Redesigning a minibinder against HisH, mutation by mutation

The starting design was a 71-residue minibinder that laid three helices against HisH, a subunit of imidazole glycerol phosphate synthase, here from unclassified Gammaproteobacteria.

Target sequence: MKTIAIIDYGMSNLSSVLKAVEYVAPNDNVIVSSSLKEINNADKIIFPGQGAAKKCMSSINDKNLAGIIKKNSIEKPFLGICMGMQVLMDFSDENNGTECLGIIKGKVRRFHKTKDGMKIPHMGWNRVKKKTDHPIWSGIDDNSYFYFVHSYLIEPENKASVIGETEYGEKFCSVIAKDNIIAIQGHPEKSSAIGLKFLKNFIEMS

Starting binder: QREEDEEAVREFFRKFFEENEEMLKSGDDEESWEEFSDEFFEKSEELMEEKGISQEEFGELFEEVQEEALQ

Here is the predicted structure of the unmutated complex.
């Protein structure tokens, strides 16, 4: 039995994430926590988020969570979801610039409008192209649909870290892997059977 | 029957794109977008289950209607 901690810093409706993780990990202890001790003692970390980068970073800092997030991203399996992916970068252009956690080298910027009528935010179902053989992809077909809702995208410095790519007017990194870290721009907790498989693969990785 | 189910899904997506356009005209309120997204997702799951439509087919129908909306 493993303990899986979902970090609660007040910037997400965690019920969907919790329900999805409990479903795929019925024999594990799944907790929602803002406790430094509980997070540090967990075996695996899920770092969700939604909303604006500046609010996410303010909430993380107000709860004194930045240090424990950085530490645990190095020491154990760590999954970032949506804003939990973007704030891993160095800096986001959102809100006239937001300093982020600096865990993965890179930046966050807004989508370019490359076609007339293109809507931002990118909202709805879109394909993820697998860029590598990473274990997270086990039992997931290439170009499977995930649910997306975001106006900003990451640009990691190390392109070898990109394991999933999506096109919405332009190509962008939709899944990144670095050491113990996996992060996804889409919402696997809102992506039906494929999203649940993605979560299960994360839980089952060592 | 399958074609009727697919058309119902297409109509659901057309309504989504109309509401999306209305949201854009009203401005970018973060809470309004989150609420809109959550509602769209919840209704999407209900419709997918009700019609017995695979996730791949549902996504393909979404892409189809999205391309219509660009025109």
């Amino acid at each position: 039995m493993k303990t899986i901690a979902i970090i609660d810093y007040g910037m997400s409706n965690l019920s969907s994430v919790l329900k999805a993780v409990e479903y795929v990990a019925p024999n594990d202890n799944v907790i929602v926590s803002s406790s430094l001790k509980e997070i540090n003692n967990a075996d695996k970390i899920i770092f969700p988020g939604q909303g604006a980068a500046k609010k996410c970073m303010s909430s993380i800092n107000d709860k004194n969570l930045a240090g424990i997030i950085k530490k645990n991203s190095i020491e154990k399996p760590f999954l970032g979801i949506c804003m939990g992916m973007q704030v891993l970068m160095d800096f986001s252009d959102e809100n006239n610039g937001t300093e982020c956690l600096g865990i993965i080298k890179g930046k966050v910027r807004r989508f370019h409008k490359t076609k007339d009528g293109m809507k931002i935010p990118h909202m709805g179902w879109n394909r993820v192209k697998k860029k590598t053989d990473h274990p997270i992809w086990s039992g997931i077909d290439d170009n499977s649909y995930f649910y997306f809702v975001h106006s900003y995208l990451i640009e990691p410095e190390n392109k070898a870290s990109v394991i999933g790519e999506t096109e919405y007017g332009e190509k962008f990194c939709s899944v990144i892997a670095k050491d113990n870290i996996i992060a996804i721009q889409g919402h696997p907790e809102k992506s039906s059977a494929i999203g649940l498989k993605f979560l299960k693969n994360f839980i089952e990785m060592s | 029957q399958r074609e009727e189910d697919e058309e119902a899904v297409r109509e659901f997506f057309r309504k989504f794109f109309e509401e999306n356009e209305e949201m854009l005209k009203s401005g970018d309120d973060e809470e309004s977008w989150e609420e809109f997204s959550d509602e769209f997702f919840e209704k999407s799951e209900e419709l997918m289950e009700e019609k017995g439509i695979s996730q791949e087919e549902f996504g393909e129908l979404f892409e189809e209607v999205q391309e219509e909306a660009l025109q």

The binder's first helix rested on target Lys119 and Met123. Its second ran from the target's Gln50 loop across Met123, Tyr147 and Lys190. Its third covered target Trp125 and Tyr145 and formed salt bridges with Arg127. Below, residues numbered above 71 belong to the target, and the rest are the binder's unless stated otherwise.

Every structure, gain, loss and tie described here was computed, not measured. Each trial was compared with the parent sequence, meaning the best design up to that point.

1. The first trial put tyrosine in place of both Glu60, which paired with Arg127 and touched Tyr145, and Phe62, which lay against Gly124 and Trp125. Predicted binding was greatly reduced. Tyr62 kept its packing and hydrogen-bonded to the Met123 backbone, while Tyr60 only grazed its neighbors. Burying a hydroxyl at 62 or fitting a ring at 60 may have been costly.

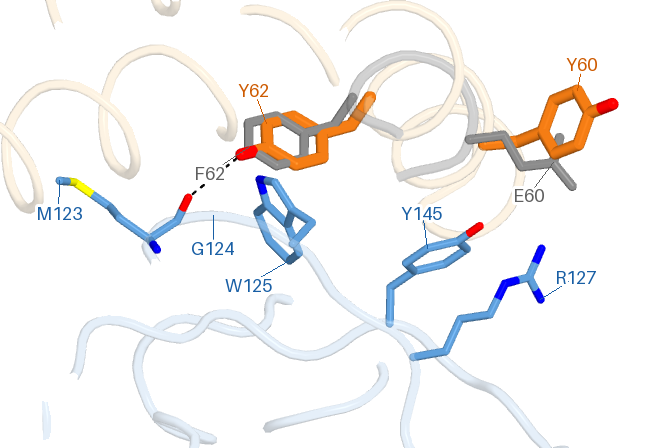
Tyrosines in place of Glu60 and Phe62 near target Met123, Trp125, Arg127 and Tyr145, with old side chains gray, new ones orange and target residues blue. Each close-up shows one of several predicted models, with close polar atoms joined by dashes; the description keeps to bonds found in a majority of the models.

2. Tyrosine went in place of Phe40, which rested on Tyr147, and arginine in place of Gln66, which skimmed Tyr168. The calculation disfavored the pair. Arg66 reached Tyr168, but Tyr40 had no stable contact, and nearby Ser37 and Phe41 lost some of theirs. The added hydroxyl may have unsettled the second helix.

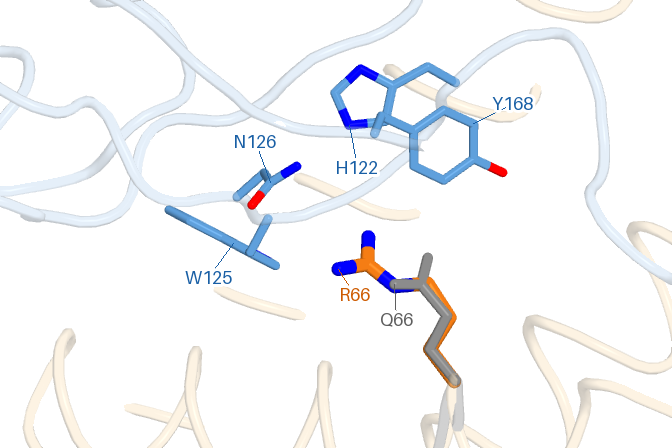
Arginine in place of Gln66, with target His122, Trp125, Asn126 and Tyr168.

3. Alanine was tried in place of Leu24, a neighbor of Lys119, with isoleucine in place of Phe41, which touched Trp125, Tyr147 and Lys190. Predicted binding was essentially unchanged. Ala24 lost its contact, while Ile41 kept all three, suggesting that position 41 did not need a ring.

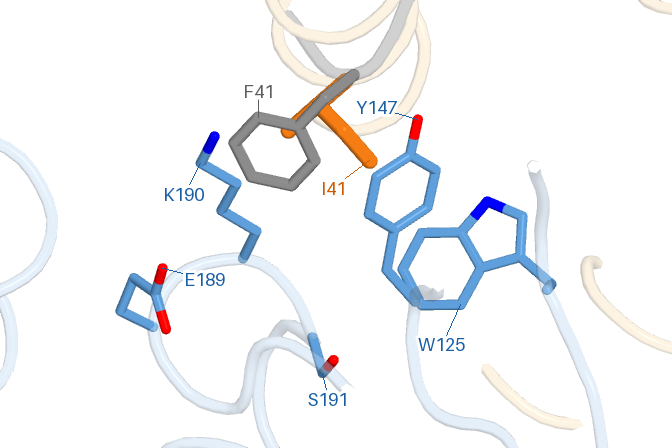
Isoleucine in place of Phe41, beside target Trp125, Tyr147 and Lys190.

4. This trial placed histidine in place of Glu34, which leaned on target Gln50, and phenylalanine in place of Gly59, which hardly reached Trp125 and Tyr145. The combination was strongly disfavored by the calculation. His34 bonded to the backbone of target Gly51 and Phe59 met both rings, but Gln55 lost three hydrogen bonds to the target backbone. Bulk at 59 may have displaced the third helix.

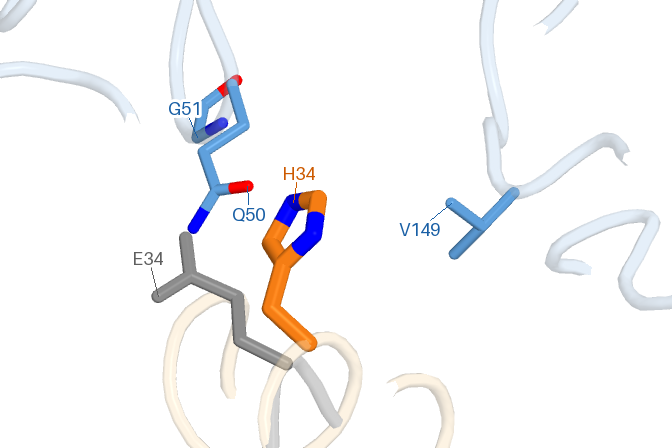
Histidine in place of Glu34, with target Gln50, Gly51 and Val149.

5. Three mutations came together: glutamate in place of Phe40 (on Tyr147), tyrosine in place of Glu56 (brushing Tyr145) and arginine in place of Glu63 (bonded to Arg127 and Tyr145). They reduced predicted binding. Tyr56 settled against Tyr145, but Glu40 scarcely met Tyr147, and Arg63 sat close to the equally positive Arg127. Charge repulsion and lost hydrophobic packing were both plausible causes.

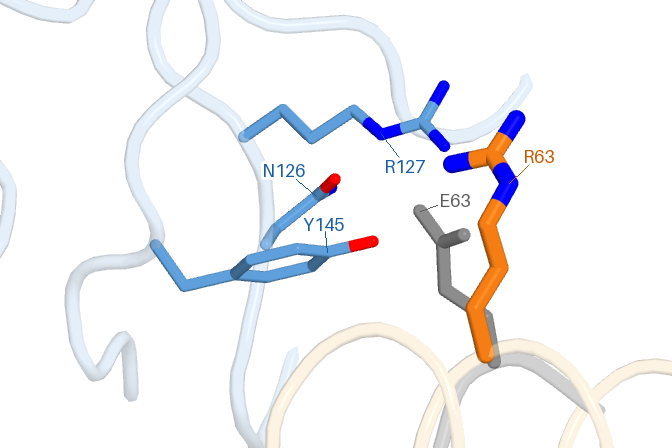
Arginine in place of Glu63, near target Asn126, Arg127 and Tyr145.

6. Tyrosine in place of Phe40, Tyr147's neighbor, was now paired with glutamine in place of Glu56, at the edge of Tyr145. Predicted binding was reduced. Gln56 gained contact with Tyr145, but Tyr40 made little with Tyr147, and the Glu60 salt bridge disappeared. As in trial 2, tyrosine seemed a poor fit at 40, though it was not tested alone.

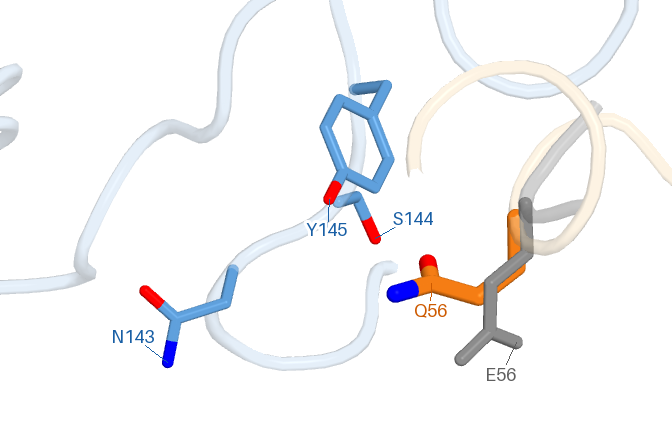
Glutamine in place of Glu56, with target Asn143, Ser144 and Tyr145.

7. Aspartate in place of Phe58 and methionine in place of Phe62 changed two residues that lay against Trp125. Predicted binding was sharply reduced. The binder could not be placed reliably, leaving no contacts to interpret. Removing two rings and adding a charge probably spoiled the hydrophobic cover over Trp125.

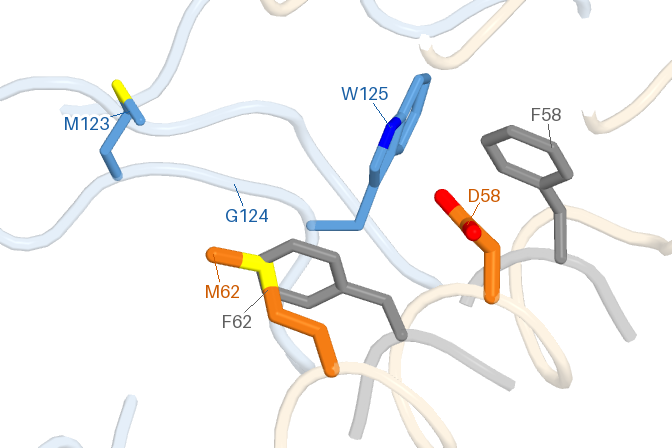
Aspartate in place of Phe58 and methionine in place of Phe62, with target Met123, Gly124 and Trp125.

8. Leucine went in place of Asn20, which only brushed Lys119, and valine in place of Phe41, which touched Trp125, Tyr147 and Lys190. Predicted binding improved, and this became the parent sequence. Leu20 nestled against Lys119, and Val41 gave up Trp125, which Phe40 now reached. Leucine may have suited the lysine's hydrocarbon stem, or valine may have let the helix settle differently.

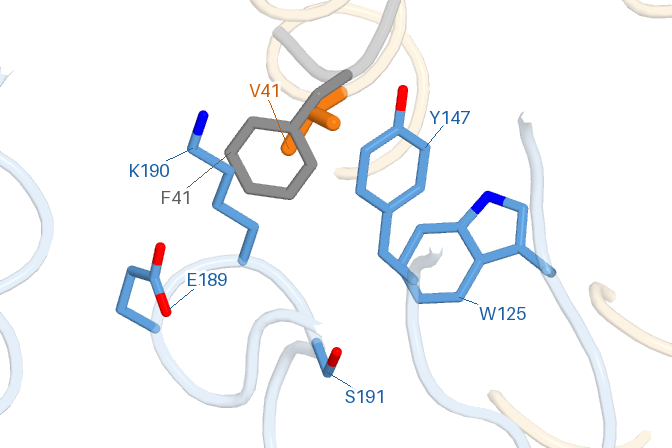
Valine in place of Phe41, beside target Trp125, Tyr147 and Lys190.

9. Next came threonine in place of Phe40, now on Trp125 and Tyr147, and tyrosine in place of Phe58, also on Trp125. The calculation showed no clear preference. Both new residues held Trp125 and Phe13 joined them, perhaps offsetting the lost Tyr147 contact.

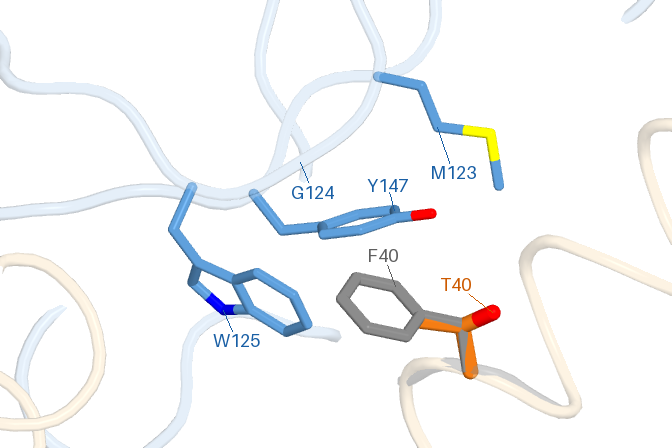
Threonine in place of Phe40, near target Met123, Trp125 and Tyr147.

10. Lysine in place of Ala8, which had no lasting target contact, accompanied alanine in place of Gly59, on the fringe of Trp125 and Tyr145. Predicted binding stayed about level. Lys8 remained unengaged and Ala59 touched both rings, but Gln55 lost its bonds to Ala193 and Ile194. The gains and losses apparently canceled.

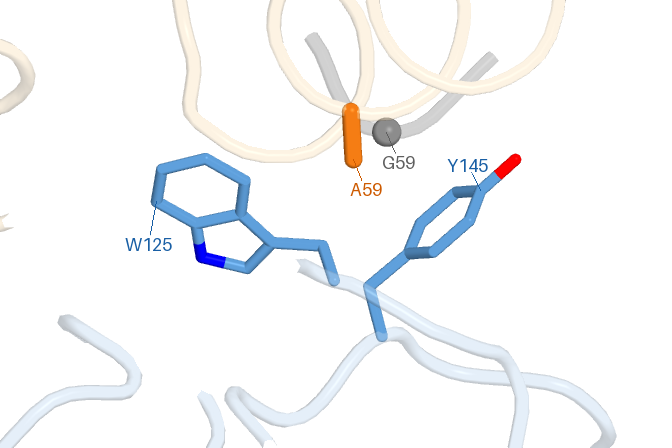
Alanine in place of Gly59, with target Trp125 and Tyr145.

11. This trial combined lysine in place of Phe16 (on Met123), tyrosine in place of Phe40 (on Trp125 and Tyr147) and arginine in place of Glu63 (bonded to Arg127 and Tyr145). The calculation disfavored it. Lys16 let go of Met123, Tyr40 made only glancing contacts, and Arg63 again faced Arg127. Lost packing and repulsion could each have contributed.

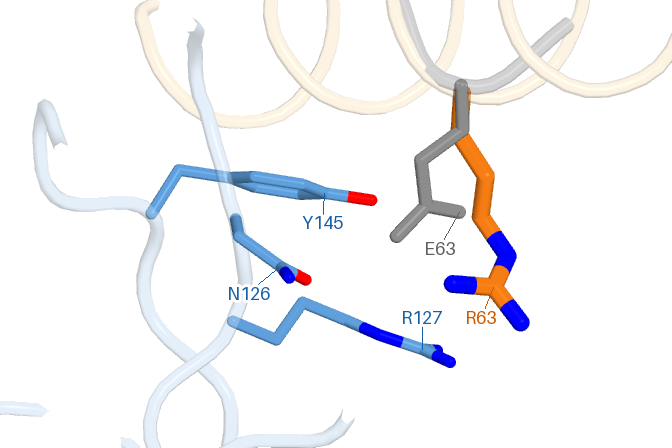
Arginine in place of Glu63, alongside target Asn126, Arg127 and Tyr145.

12. Leucine was put in place of Phe40, which met Trp125 and Tyr147, and glycine in place of Ser44, which grazed Trp125. This left predicted binding roughly unchanged. Gly44 made no stable contact, but Leu40 kept both partners and Phe13 reached Trp125. An aliphatic side chain seemed adequate at 40.

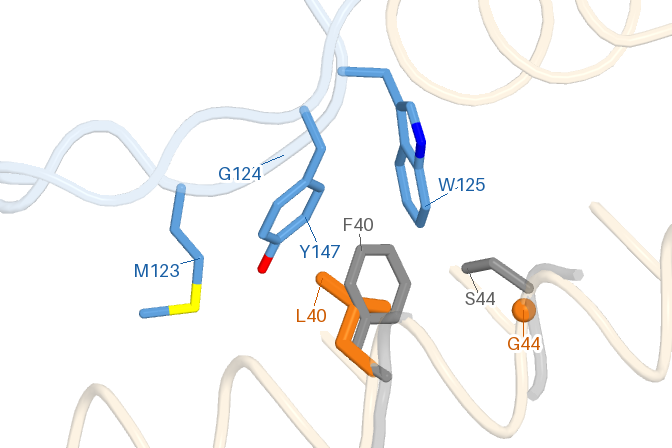
Leucine in place of Phe40 and glycine in place of Ser44, near target Met123, Trp125 and Tyr147.

13. The mutations were glycine in place of Leu24 (against Lys119), threonine in place of Gly59 (just reaching Trp125 and Tyr145) and isoleucine in place of Gln66 (skimming Tyr168). A large reduction in predicted binding followed. Thr59 met both rings, but Gly24 and Ile66 held nothing, and Glu21 lost its salt bridge to Lys119. Since alanine had been tolerated at both 24 and 59, glycine may have loosened the first helix, or threonine crowded the third.

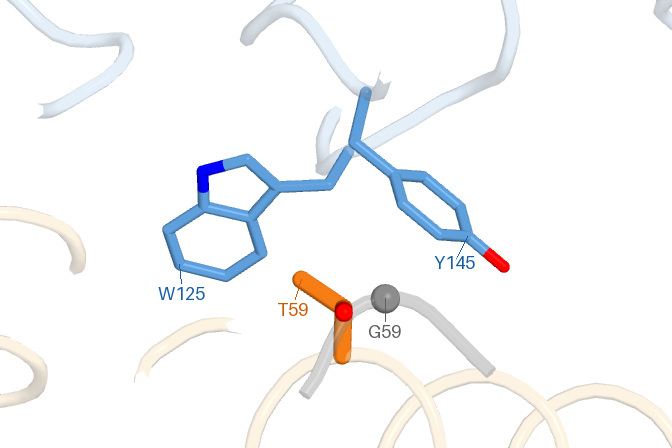
Threonine in place of Gly59, with target Trp125 and Tyr145.

14. Aspartate went in place of Glu45, marginally touching Lys190 and Ser192, with isoleucine in place of Glu60 and histidine in place of Glu63, both partners of Arg127 and Tyr145. Predicted binding was about the same. Asp45 hydrogen-bonded to Ser192, while both salt bridges vanished. Either the new bond compensated or those bridges mattered little, so a lost bridge alone probably did not explain trial 1.

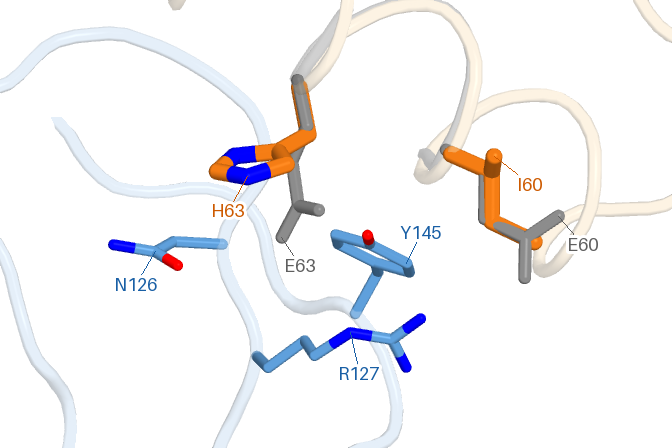
Isoleucine in place of Glu60 and histidine in place of Glu63, near target Arg127 and Tyr145.

15. Arginine in place of Phe16 (on Met123) came with glutamine in place of Glu21 (paired with Lys119) and lysine in place of Leu70 (on Gly117). The set was disfavored by the calculation. All three contacts were lost, Lys70 only brushed Asp116, and Phe40 slipped off Trp125. As in trial 11, a charge at 16 likely suited the nonpolar Met123 poorly.

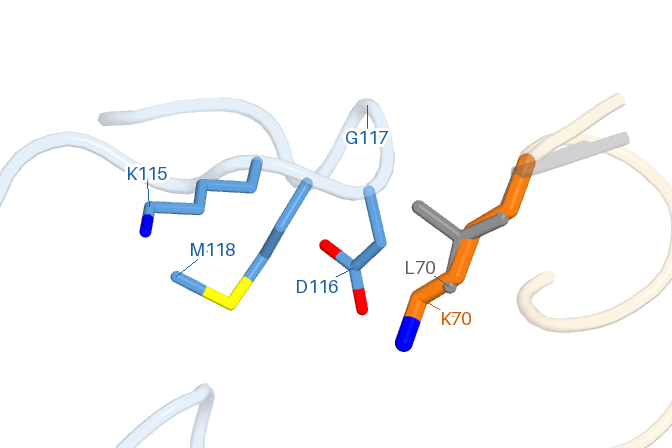
Lysine in place of Leu70, with target Lys115, Asp116, Gly117 and Met118.

16. Tyrosine went in place of both Glu34, then hydrogen-bonded to target Gln50, and Gln55, which bonded to the backbone of Tyr145, Ser191, Ala193 and Ile194. Glutamine went in place of Leu70, on Gly117. The calculation favored the trio, and all three were kept. Tyr55 retained two backbone bonds, added a hydrogen bond to Trp125, and lodged among Trp125, Tyr145, Ser191, Ser192 and Ile194. Tyr34 lay against target Gln50, Gly51 and Val149 and bonded to the target's Gly51 backbone, while Gln70 spanned Gly117 and Met118. Combining ring packing with hydrogen bonding may have helped, although no single mutation could be credited.

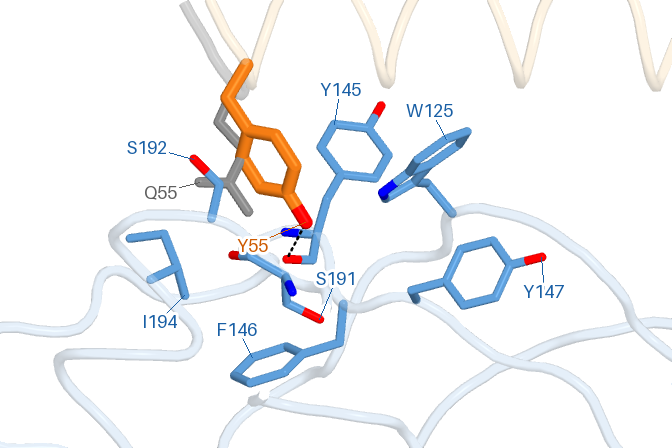
Tyrosine in place of Gln55, among target Trp125, Tyr145, Ser191, Ser192 and Ile194.

The best design came from trial 16, with a confidently modelled interface and better predicted binding than the start. It carried Leu20 and Val41 from trial 8, plus Tyr34, Tyr55 and Gln70.

Final binder: QREEDEEAVREFFRKFFEELEEMLKSGDDEESWYEFSDEFVEKSEELMEEKGISYEEFGELFEEVQEEAQQ

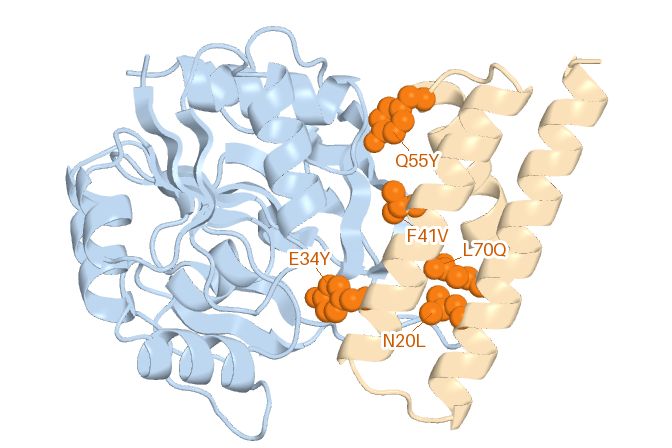
The final complex, with the target pale blue, the binder pale orange and side chains that differ from the start as orange spheres.

Overall, the predictions favored hydrophobic cover over target Met123, Trp125 and Tyr147, supplied by binder Phe16, Leu20, Phe36, Phe40, Val41, Phe58 and Phe62. Leucine or threonine was tolerated at 40, isoleucine at 41 and tyrosine at 58. Around this core, the favored design had tyrosines at 34 and 55 that both packed and bonded to the target backbone, Ser37 bonded to Tyr147, and Asp38 paired with Lys190. Glutamates at 60 and 63 complemented Arg127 but appeared replaceable.

Because mutations always came in groups, the cautions are inferences. The calculation disfavored designs with a charge at 16, 40 or 58, tyrosine at 40, tyrosine or methionine at 62, glycine at 24, or arginine at 63 facing Arg127. It also favored keeping 59 as small as glycine or alanine: designs with larger residues there gained local contacts yet had much weaker predicted binding.